A minibinder against the flagellar activator FlhD

Our target is the flagellar transcriptional activator FlhD from Janthinobacterium, possibly just one domain of it: MDNDHVFNSVQWMNFQLLTLIHSNLKTNPAATAYSFRLTKEQCTRLLKMSFTDIQTIAANMTGESLFLPRDDLLQLLDAPAGLASILSAVRKHVPPGSRMEPGMAMSS

We start from this 90-residue minibinder: SWNYDFDNPEDIMAALEEIAEHAGRGDLDKVREGIRAMARSSSPEAQFIGLFLKTLLKFAEEGEISPEQMASLVRMQRRKVREAAEAANN

The predicted pose of the binder on its target:
């Protein structure tokens, strides 16, 4: 990695998060896909990334996050303590093989 | 060793510089020790940095990044800690 290229804060955050998701997909694919709302297609594509691929994507996103807030963010922020965890686990639409309870199934 | 106060950004930066020096020498055992100390601390910032650097260490162990690249990445993390600390002082 060249010392001349310095990521701005958004690039660095994208780089860190991609790196961590990639690692977690290797060790805990079903849990990671659930936690980050990843489709099977996204998981497959992310797992094939090299380190250089991760660097390149982060570098290309100069001011935009690759990870957006979920549609129900405000509902979760307003929920009573403890209820937010339950509400975050419930999905209105679940494609086959993409909605898994933690530790019960794999979606690789 | 690794007796840093990880609630103090200056200590986090010092620990990262020590890790970067070991990384540049290719001493991945010492790098792993420093990463473990950060990840096991009670500091949320150090915990996150430790988790991230642990992932980078795997790339270094697989030969995807060189000792020089690993050192540079650790020093970039140190720069981000400094920038965050400076922003908090404004």
């Amino acid at each position: 990695m060249d010392n001349d290229h310095v990521f701005n804060s958004v690039q660095w955050m994208n780089f860190q998060l991609l790196t961590l998701i990639h690692s977690n997909l290797k060790t805990n694919p079903a849990a990671t896909a659930y936690s980050f709302r990843l489709t099977k297609e996204q998981c497959t594509r992310l797992l094939k990334m090299s380190f250089t691929d991760i660097q390149t994507i982060a570098a290309n996103m100069t001011g935009e996050s690759l990870f957006l807030p979920r549609d129900d963010l405000l509902q979760l922020l307003d929920a009573p303590a403890g209820l937010a965890s339950i509400l975050s686990a419930v999905r209105k639409h679940v494609p086959p093989g993409s909605r898994m309870e933690p530790g019960m199934a794999m979606s690789s | 060793s690794w007796n840093y106060d990880f609630d103090n950004p200056e200590d986090i930066m010092a620990a990262l510089e020590e890790i970067a020096e070991h990384a540049g020498r290719g001493d991945l055992d010492k790098v792993r020790e420093g990463i473990r100390a950060m990840a096991r601390s009670s500091s949320p910032e150090a915990q996150f940095i430790g988790l991230f650097l642990k992932t980078l260490l795997k790339f270094a162990e697989e030969g995807e990044i060189s000792p020089e690249q690993m050192a540079s990445l650790v020093r970039m993390q140190r720069r981000k800690v400094r920038e965050a600390a400076e922003a908090a002082n404004n």

The site is largely helical. The target presents W12, F15, Q16, T19, L20, H22 and S23 along one stretch, F51 from another, and V6 and F7 from a loop near its N-terminus. The binder meets this surface with helix 3, helix 4 and the loop between them.

Every structure and binding outcome here comes from computation, and nothing has been measured. Each mutant is built on the best design so far, which we call the working design, and is compared with it.

1. Modeling suggests that with K80R the binder retains its affinity for the target. In helix 4, K80 hydrogen-bonds to the backbone of the target's F7 and lies against W12. Arginine does the same and also reaches N8 and S9, while the binder's S72 loses a hydrogen bond to the target's N3. The extra reach brings no net benefit, so we keep lysine.

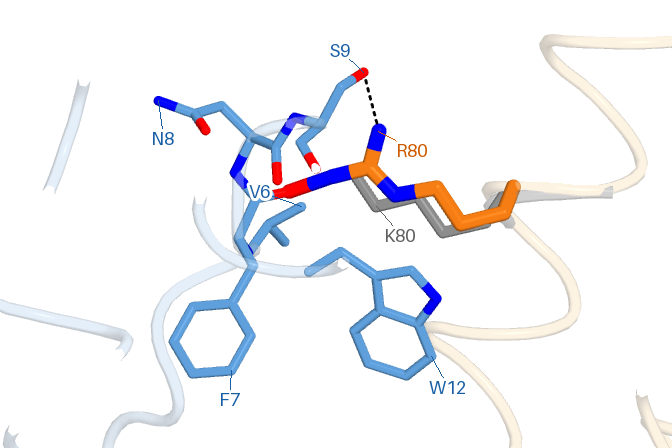
K80R beside the target's F7, N8, S9 and W12, with the old side chain in gray, the new one in orange and target residues in blue. The close-ups each come from a single predicted structure, whose polar contacts are dashed; some don't hold up in repeat predictions, and the text doesn't count them.

2. Once M13A/F59H/I65M is made, the predicted interaction is strengthened. Position 13, in helix 1, has no stable contact either way. Histidine at 59, in helix 3, keeps the target's F51 but lets go of H22, and methionine in the loop rests on F51 as isoleucine did. A few other contacts disappear, including the hydrogen bond from the binder's E64, so the contacts do not explain the gain. This mutant becomes the working design.

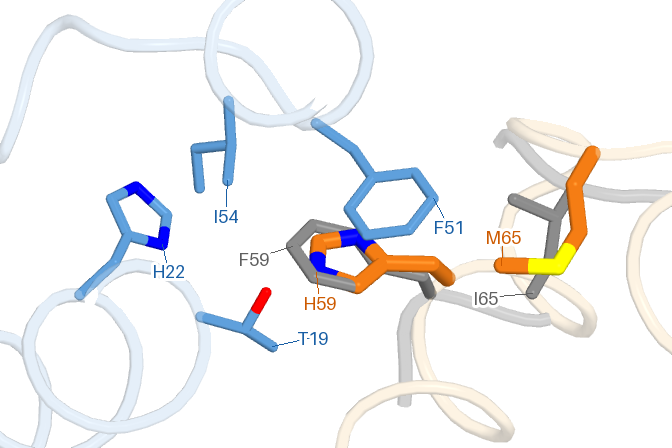
F59H and I65M with the target's T19, H22, F51 and I54.

3. Upon F52Q/T55R/L73E, the complex is predicted to form far less readily, and no reliable binding arrangement emerges. In the working design, F52 spreads across the target's W12, F15, Q16, T19 and L20, T55 sits on T19, and L73 touches the target's F15 and F51. Putting polar and charged groups into this largely hydrophobic patch is probably costly, though we cannot divide the blame.

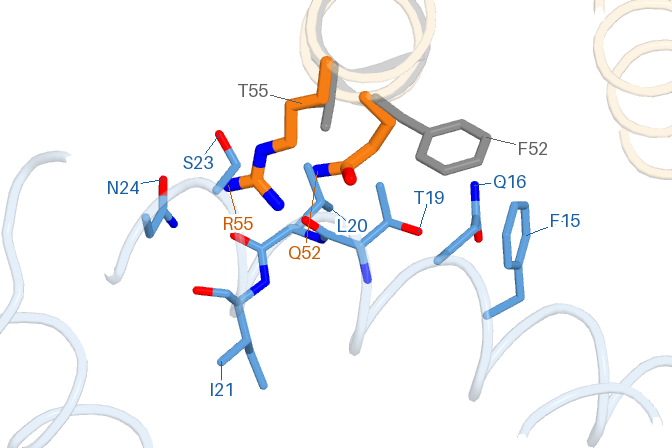
F52Q and T55R, overlaid on the working design's pose, near the target's F15, Q16, T19, L20 and S23.

4. Against the working design, F48L/E64R/K80A is predicted to make a much poorer binder. Leucine at 48 loses the phenylalanine's contact with the target's L20. Alanine at 80 cannot hydrogen-bond to the target's F7 backbone and only grazes W12, while position 64 stays marginal. The binder's L73 and R79 also lose the target's F51 and V6, respectively. Shortening side chains at both ends of this patch plausibly loosens it.

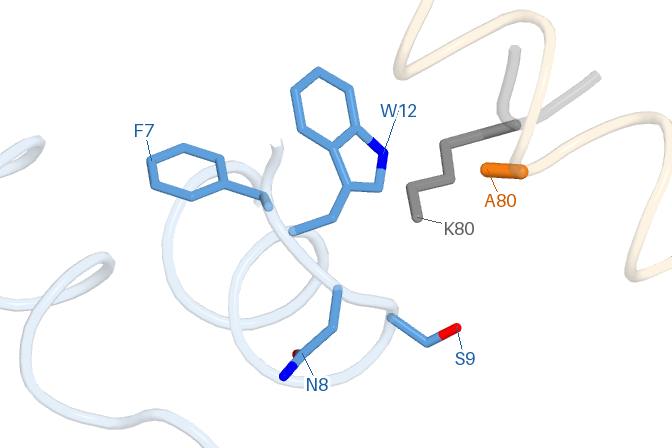
K80A beside the target's F7, N8, S9 and W12.

5. For T55K/R79V/K80V, the prediction is a setback. Lysine at 55 trades the target's T19 for a hydrogen bond with S23, and valine at 79 touches the target's D4 in place of V6. Valine at 80 still meets W12 but has no side-chain donor for the F7 backbone. The binder's L73 again leaves the target's F51. The new hydrogen bond apparently cannot make up for these losses.

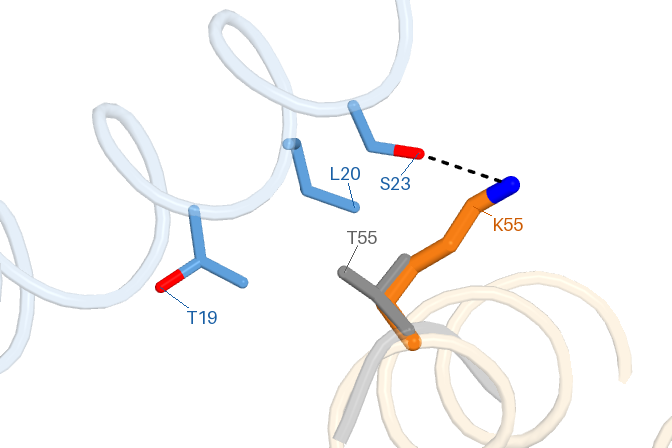
T55K with the target's T19, L20 and S23.

6. Modeling suggests that with L51R/F52M/M76F the binder loses much of its affinity, and its placement on the target becomes uncertain. The binder's L51 only brushes the target's L20, but F52 covers the patch from W12 to L20, and M76 fits against F7 and W12. Removing the ring at 52 or crowding position 76 could each be responsible, and the new charge may contribute.

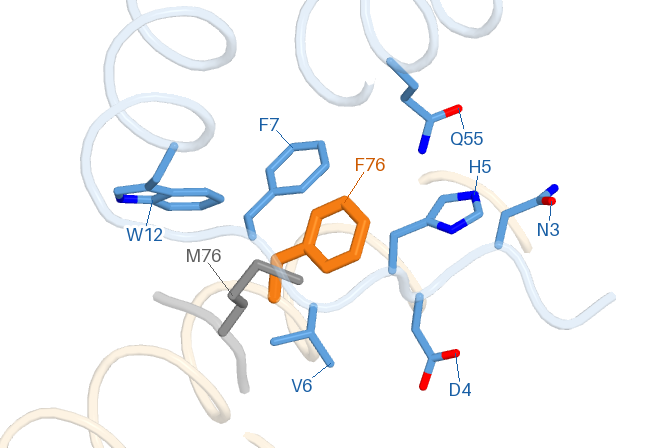
M76F near the target's V6, F7 and W12.

7. Once L51F/E64Q/R79I is made, the modeled interaction is undermined. The larger ring at binder position 51 now packs against the target's L20, and glutamine at 64 is as peripheral as glutamate was. Isoleucine at 79 hardly reaches the target's V6, where the long arginine lay comfortably. One contact improves and another fades, and we cannot say which substitution decides the result.

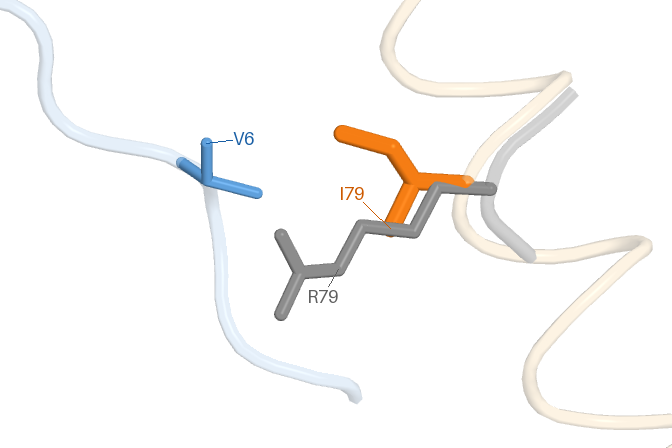
R79I beside the target's V6.

8. Upon M76L, the complex is expected to form less readily. Leucine touches the target's F7 and W12 just as methionine does, but the binder's nearby R79 loses V6. Both side chains are hydrophobic, so shape is the likely issue: a flexible, unbranched methionine may settle between those rings more easily.

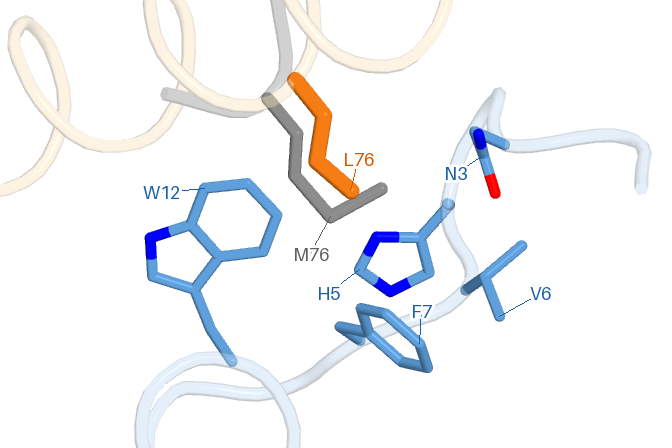
M76L with the target's V6, F7 and W12.

9. F52M on its own is predicted to leave a far poorer binder, with no dependable pose. This isolates one substitution from mutant 6 and shows that it suffices for a loss of that kind. Methionine is hydrophobic too, so the target's surface around W12, F15 and L20 seems to need the broad, rigid face of a ring.

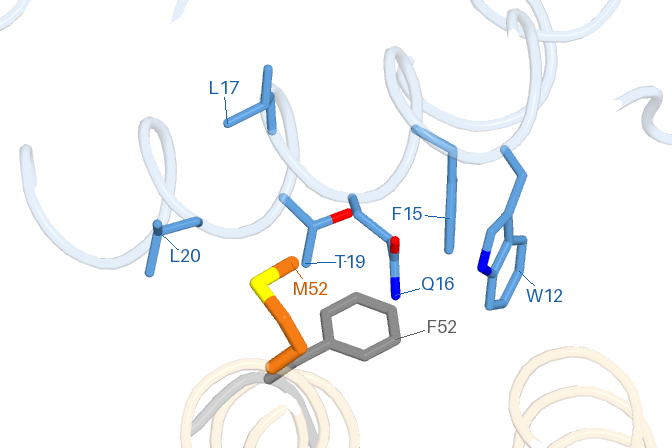
F52M among the target's W12, F15, Q16, T19 and L20.

10. For A23V/E45Q/H59F, we have a computed setback. Binder positions 23, in helix 1, and 45, in helix 3, make no lasting target contact before or after. Phenylalanine at 59 keeps the target's F51 and recovers H22, so the contacts offer no reason for the decline. The other substitutions might act through the binder's own fold, but this mutant cannot separate them.

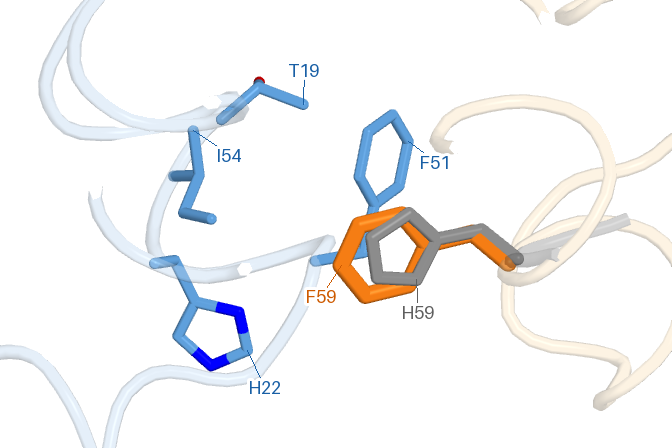
H59F with the target's T19, H22, F51 and I54.

11. Modeling suggests that L73V costs the binder a great deal of affinity. From helix 4, leucine spans the target's F15 and F51. Valine keeps F15 and touches W12, but no longer reaches F51. The likely lesson is that this position must bridge the two stretches of the target, and valine, which is also less at home in a helix, is too short.

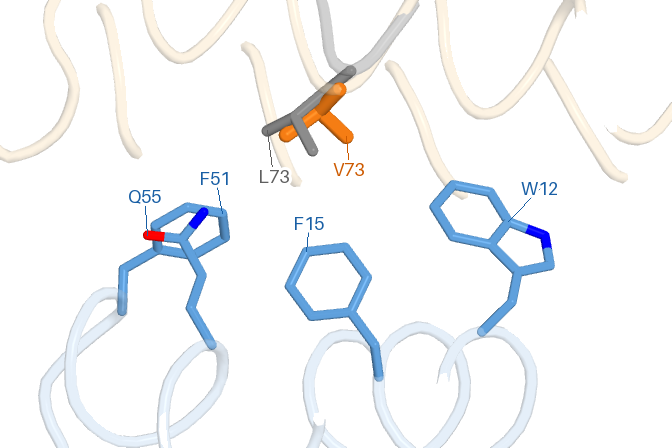
L73V with the target's W12, F15 and F51.

12. Once F52M/M65S/K80L is made, the predicted interaction is severely undermined, and the binder has no well-defined position. Serine removes the hydrophobic side chain that rested on the target's F51, and leucine removes the donor to its F7 backbone. Since F52M alone is already this damaging, we learn little about its companions.

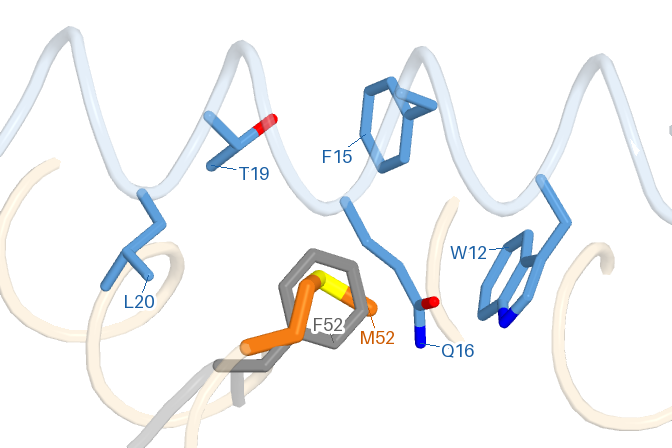
F52M in this mutant, with the target's W12, F15, Q16, T19 and L20.

13. Upon F52G/L56M/R79Q, the complex is predicted to form far less readily, again without a trustworthy pose. The substitutions at 56 and 79 alter side chains that lay on the target's F51 and V6. Glycine at 52 removes the central ring altogether and may destabilize helix 3, which makes it the leading suspect, consistent with the other replacements there.

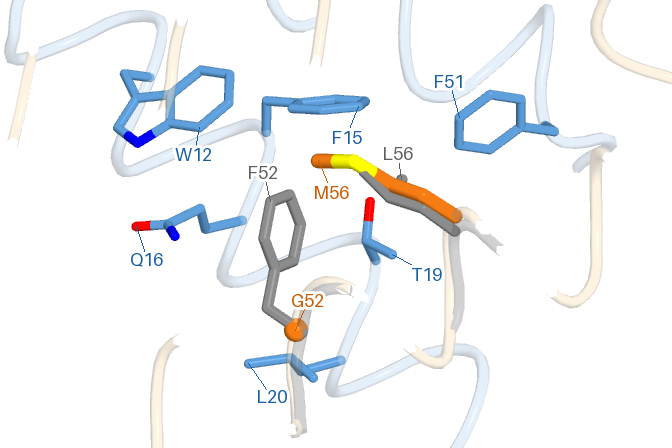
F52G and L56M, overlaid on the working design's pose, near the target's W12, F15, Q16, T19, L20 and F51.

14. Against the working design, L56M alone is predicted to make a poorer binder. In helix 3, leucine packs against the target's F51. Methionine keeps that contact and adds F15 and T19, but the binder's L73 loses its own hold on F51. The longer side chain may disturb its neighbor, so touching more of the target need not mean fitting it better.

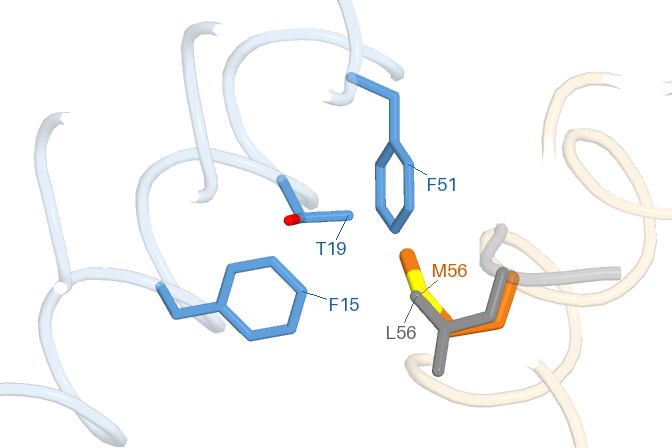
L56M with the target's F15, T19 and F51.

15. For T55A, the prediction is an improvement. Threonine and alanine both sit against the target's T19, so there is no new contact to credit. Alanine favors a helix more than threonine does, and its small methyl group may let helix 3 seat closely without burying a hydroxyl. We carry T55A into the working design.

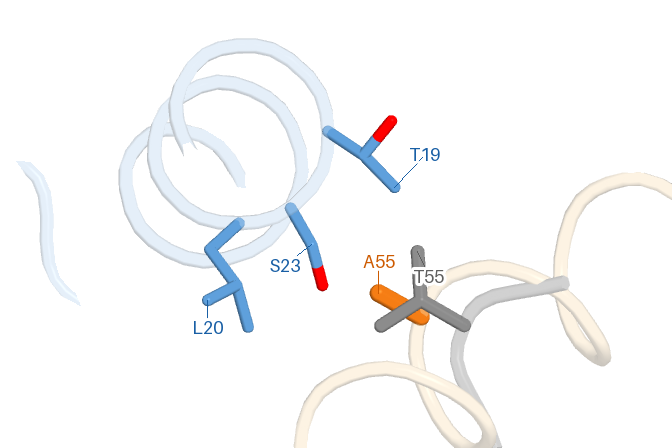
T55A with the target's T19, L20 and S23.

16. Modeling suggests that with R36E/L51A/H59F the binder gains affinity. Position 36, in helix 2, has no steady target contact, and binder position 51 still only skims the target's L20. Phenylalanine at 59 now covers the target's H22, S50, F51 and I54. The binder's E64 regains its hydrogen bond to the F51 backbone, although L56 leaves that residue. The wider aromatic contact is an appealing explanation, but H59F was also in mutant 10, so its context or companions must matter. All three substitutions join the working design.

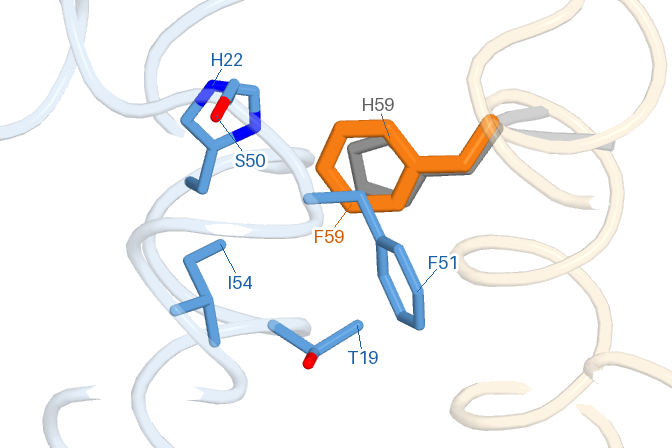
H59F with the target's T19, H22, S50, F51 and I54.

17. Once A55Q/E64N/Q69Y is made, the modeled interaction is greatly weakened. Glutamine at 55 adds a hydrogen bond to the target's S23, and tyrosine at 69, in helix 4, turns glancing contacts into packing on the target's F51 and Q55, hydrogen-bonding to the latter. But asparagine at 64 loses the bond to the F51 backbone. Elsewhere, the binder's K80 gains a bond to the target's S9, while L56 loses T19, R79 loses V6, and E62 loses its salt bridge with K26. The bulkier side chains may be shifting the whole binder.

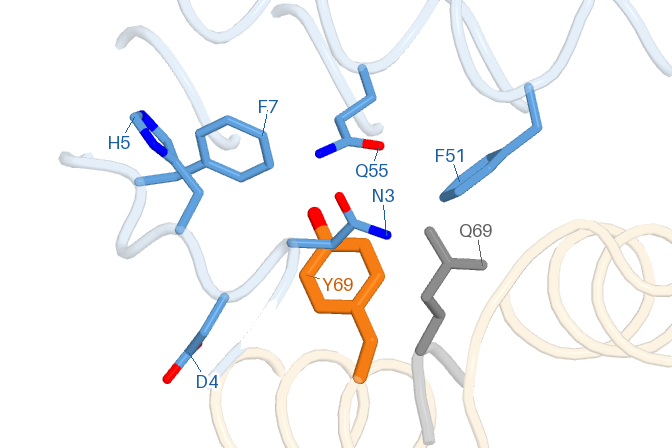
Q69Y near the target's F7, F51 and Q55.

18. Upon A60V, the complex is predicted to form about as readily. Neither side chain at this helix 3 position makes steady contact with the target. The binder's L56 slips off the target's F15 and T19 with no clear penalty, suggesting that those contacts are secondary. Alanine stays.

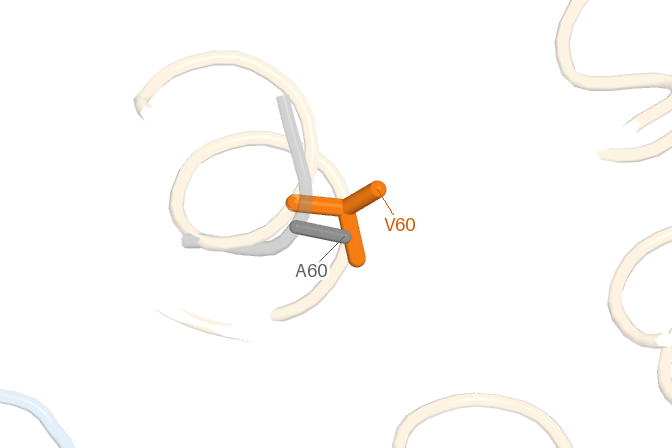
A60V, with no target residue close enough to be drawn.

19. E62D is predicted to leave binding essentially unchanged. Glutamate, at the end of helix 3, forms a salt bridge with the target's K26, which the shorter aspartate scarcely reaches. An ion pair at the rim competes with water, and this one appears to contribute little. We keep glutamate.

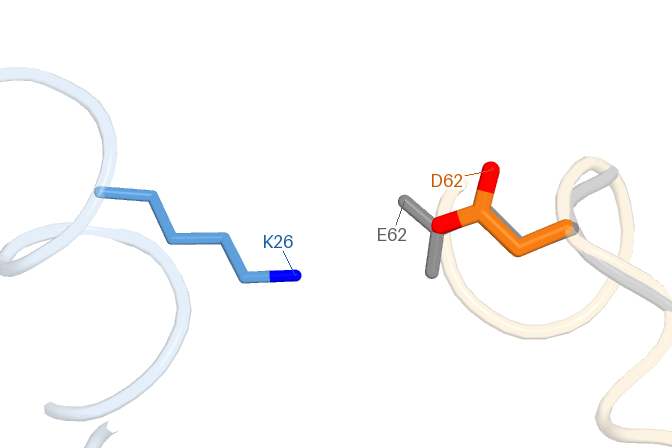
E62D beside the target's K26.

The best design overall is mutant 16, which is predicted to bind far better than the start and has a confidently modeled interface. It carries M13A/R36E/L51A/T55A/I65M, with position 59 back at its original phenylalanine.

Its sequence is: SWNYDFDNPEDIAAALEEIAEHAGRGDLDKVREGIEAMARSSSPEAQFIGAFLKALLKFAEEGEMSPEQMASLVRMQRRKVREAAEAANN

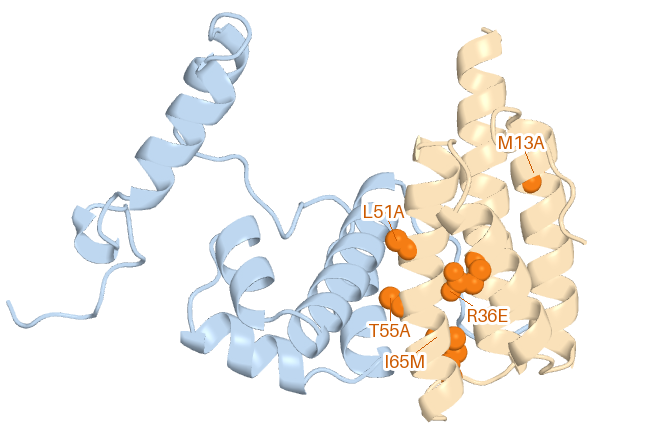
The whole final complex, with the target in pale blue, the binder in pale orange and the side chains that differ from the start as orange spheres.

So what does this target want from a binder? The predictions favor a well-fitted hydrophobic center. The clearest requirements are phenylalanine at binder position 52, spread over the target's surface from W12 to L20, and leucine at 73, bridging the target's F15 and F51. Around these, they prefer methionine at 76 against F7 and W12, leucine at 56, and a small alanine at 55 facing T19.

The support is less direct for the binder's F48 on the target's L20, and for F59 and M65 on the target's F51, because these changed only alongside other substitutions. At the edges, the predictions favor a long hydrogen-bond donor at 80, lysine or arginine, for the target's F7 backbone. The best design also keeps R79 along the target's V6, E64 bonded to its F51 backbone and Q77 bonded to its Q16, though Q77 is never varied. The salt bridge to the target's K26 looks optional.

The predictions argue against removing the ring at 52, shortening 73, or swapping leucine and methionine at 56 or 76 as though they were equivalent. Long polar side chains at 55 appear only in mutants that fare worse. Extra contacts at the rim are a poor trade when the central packing suffers.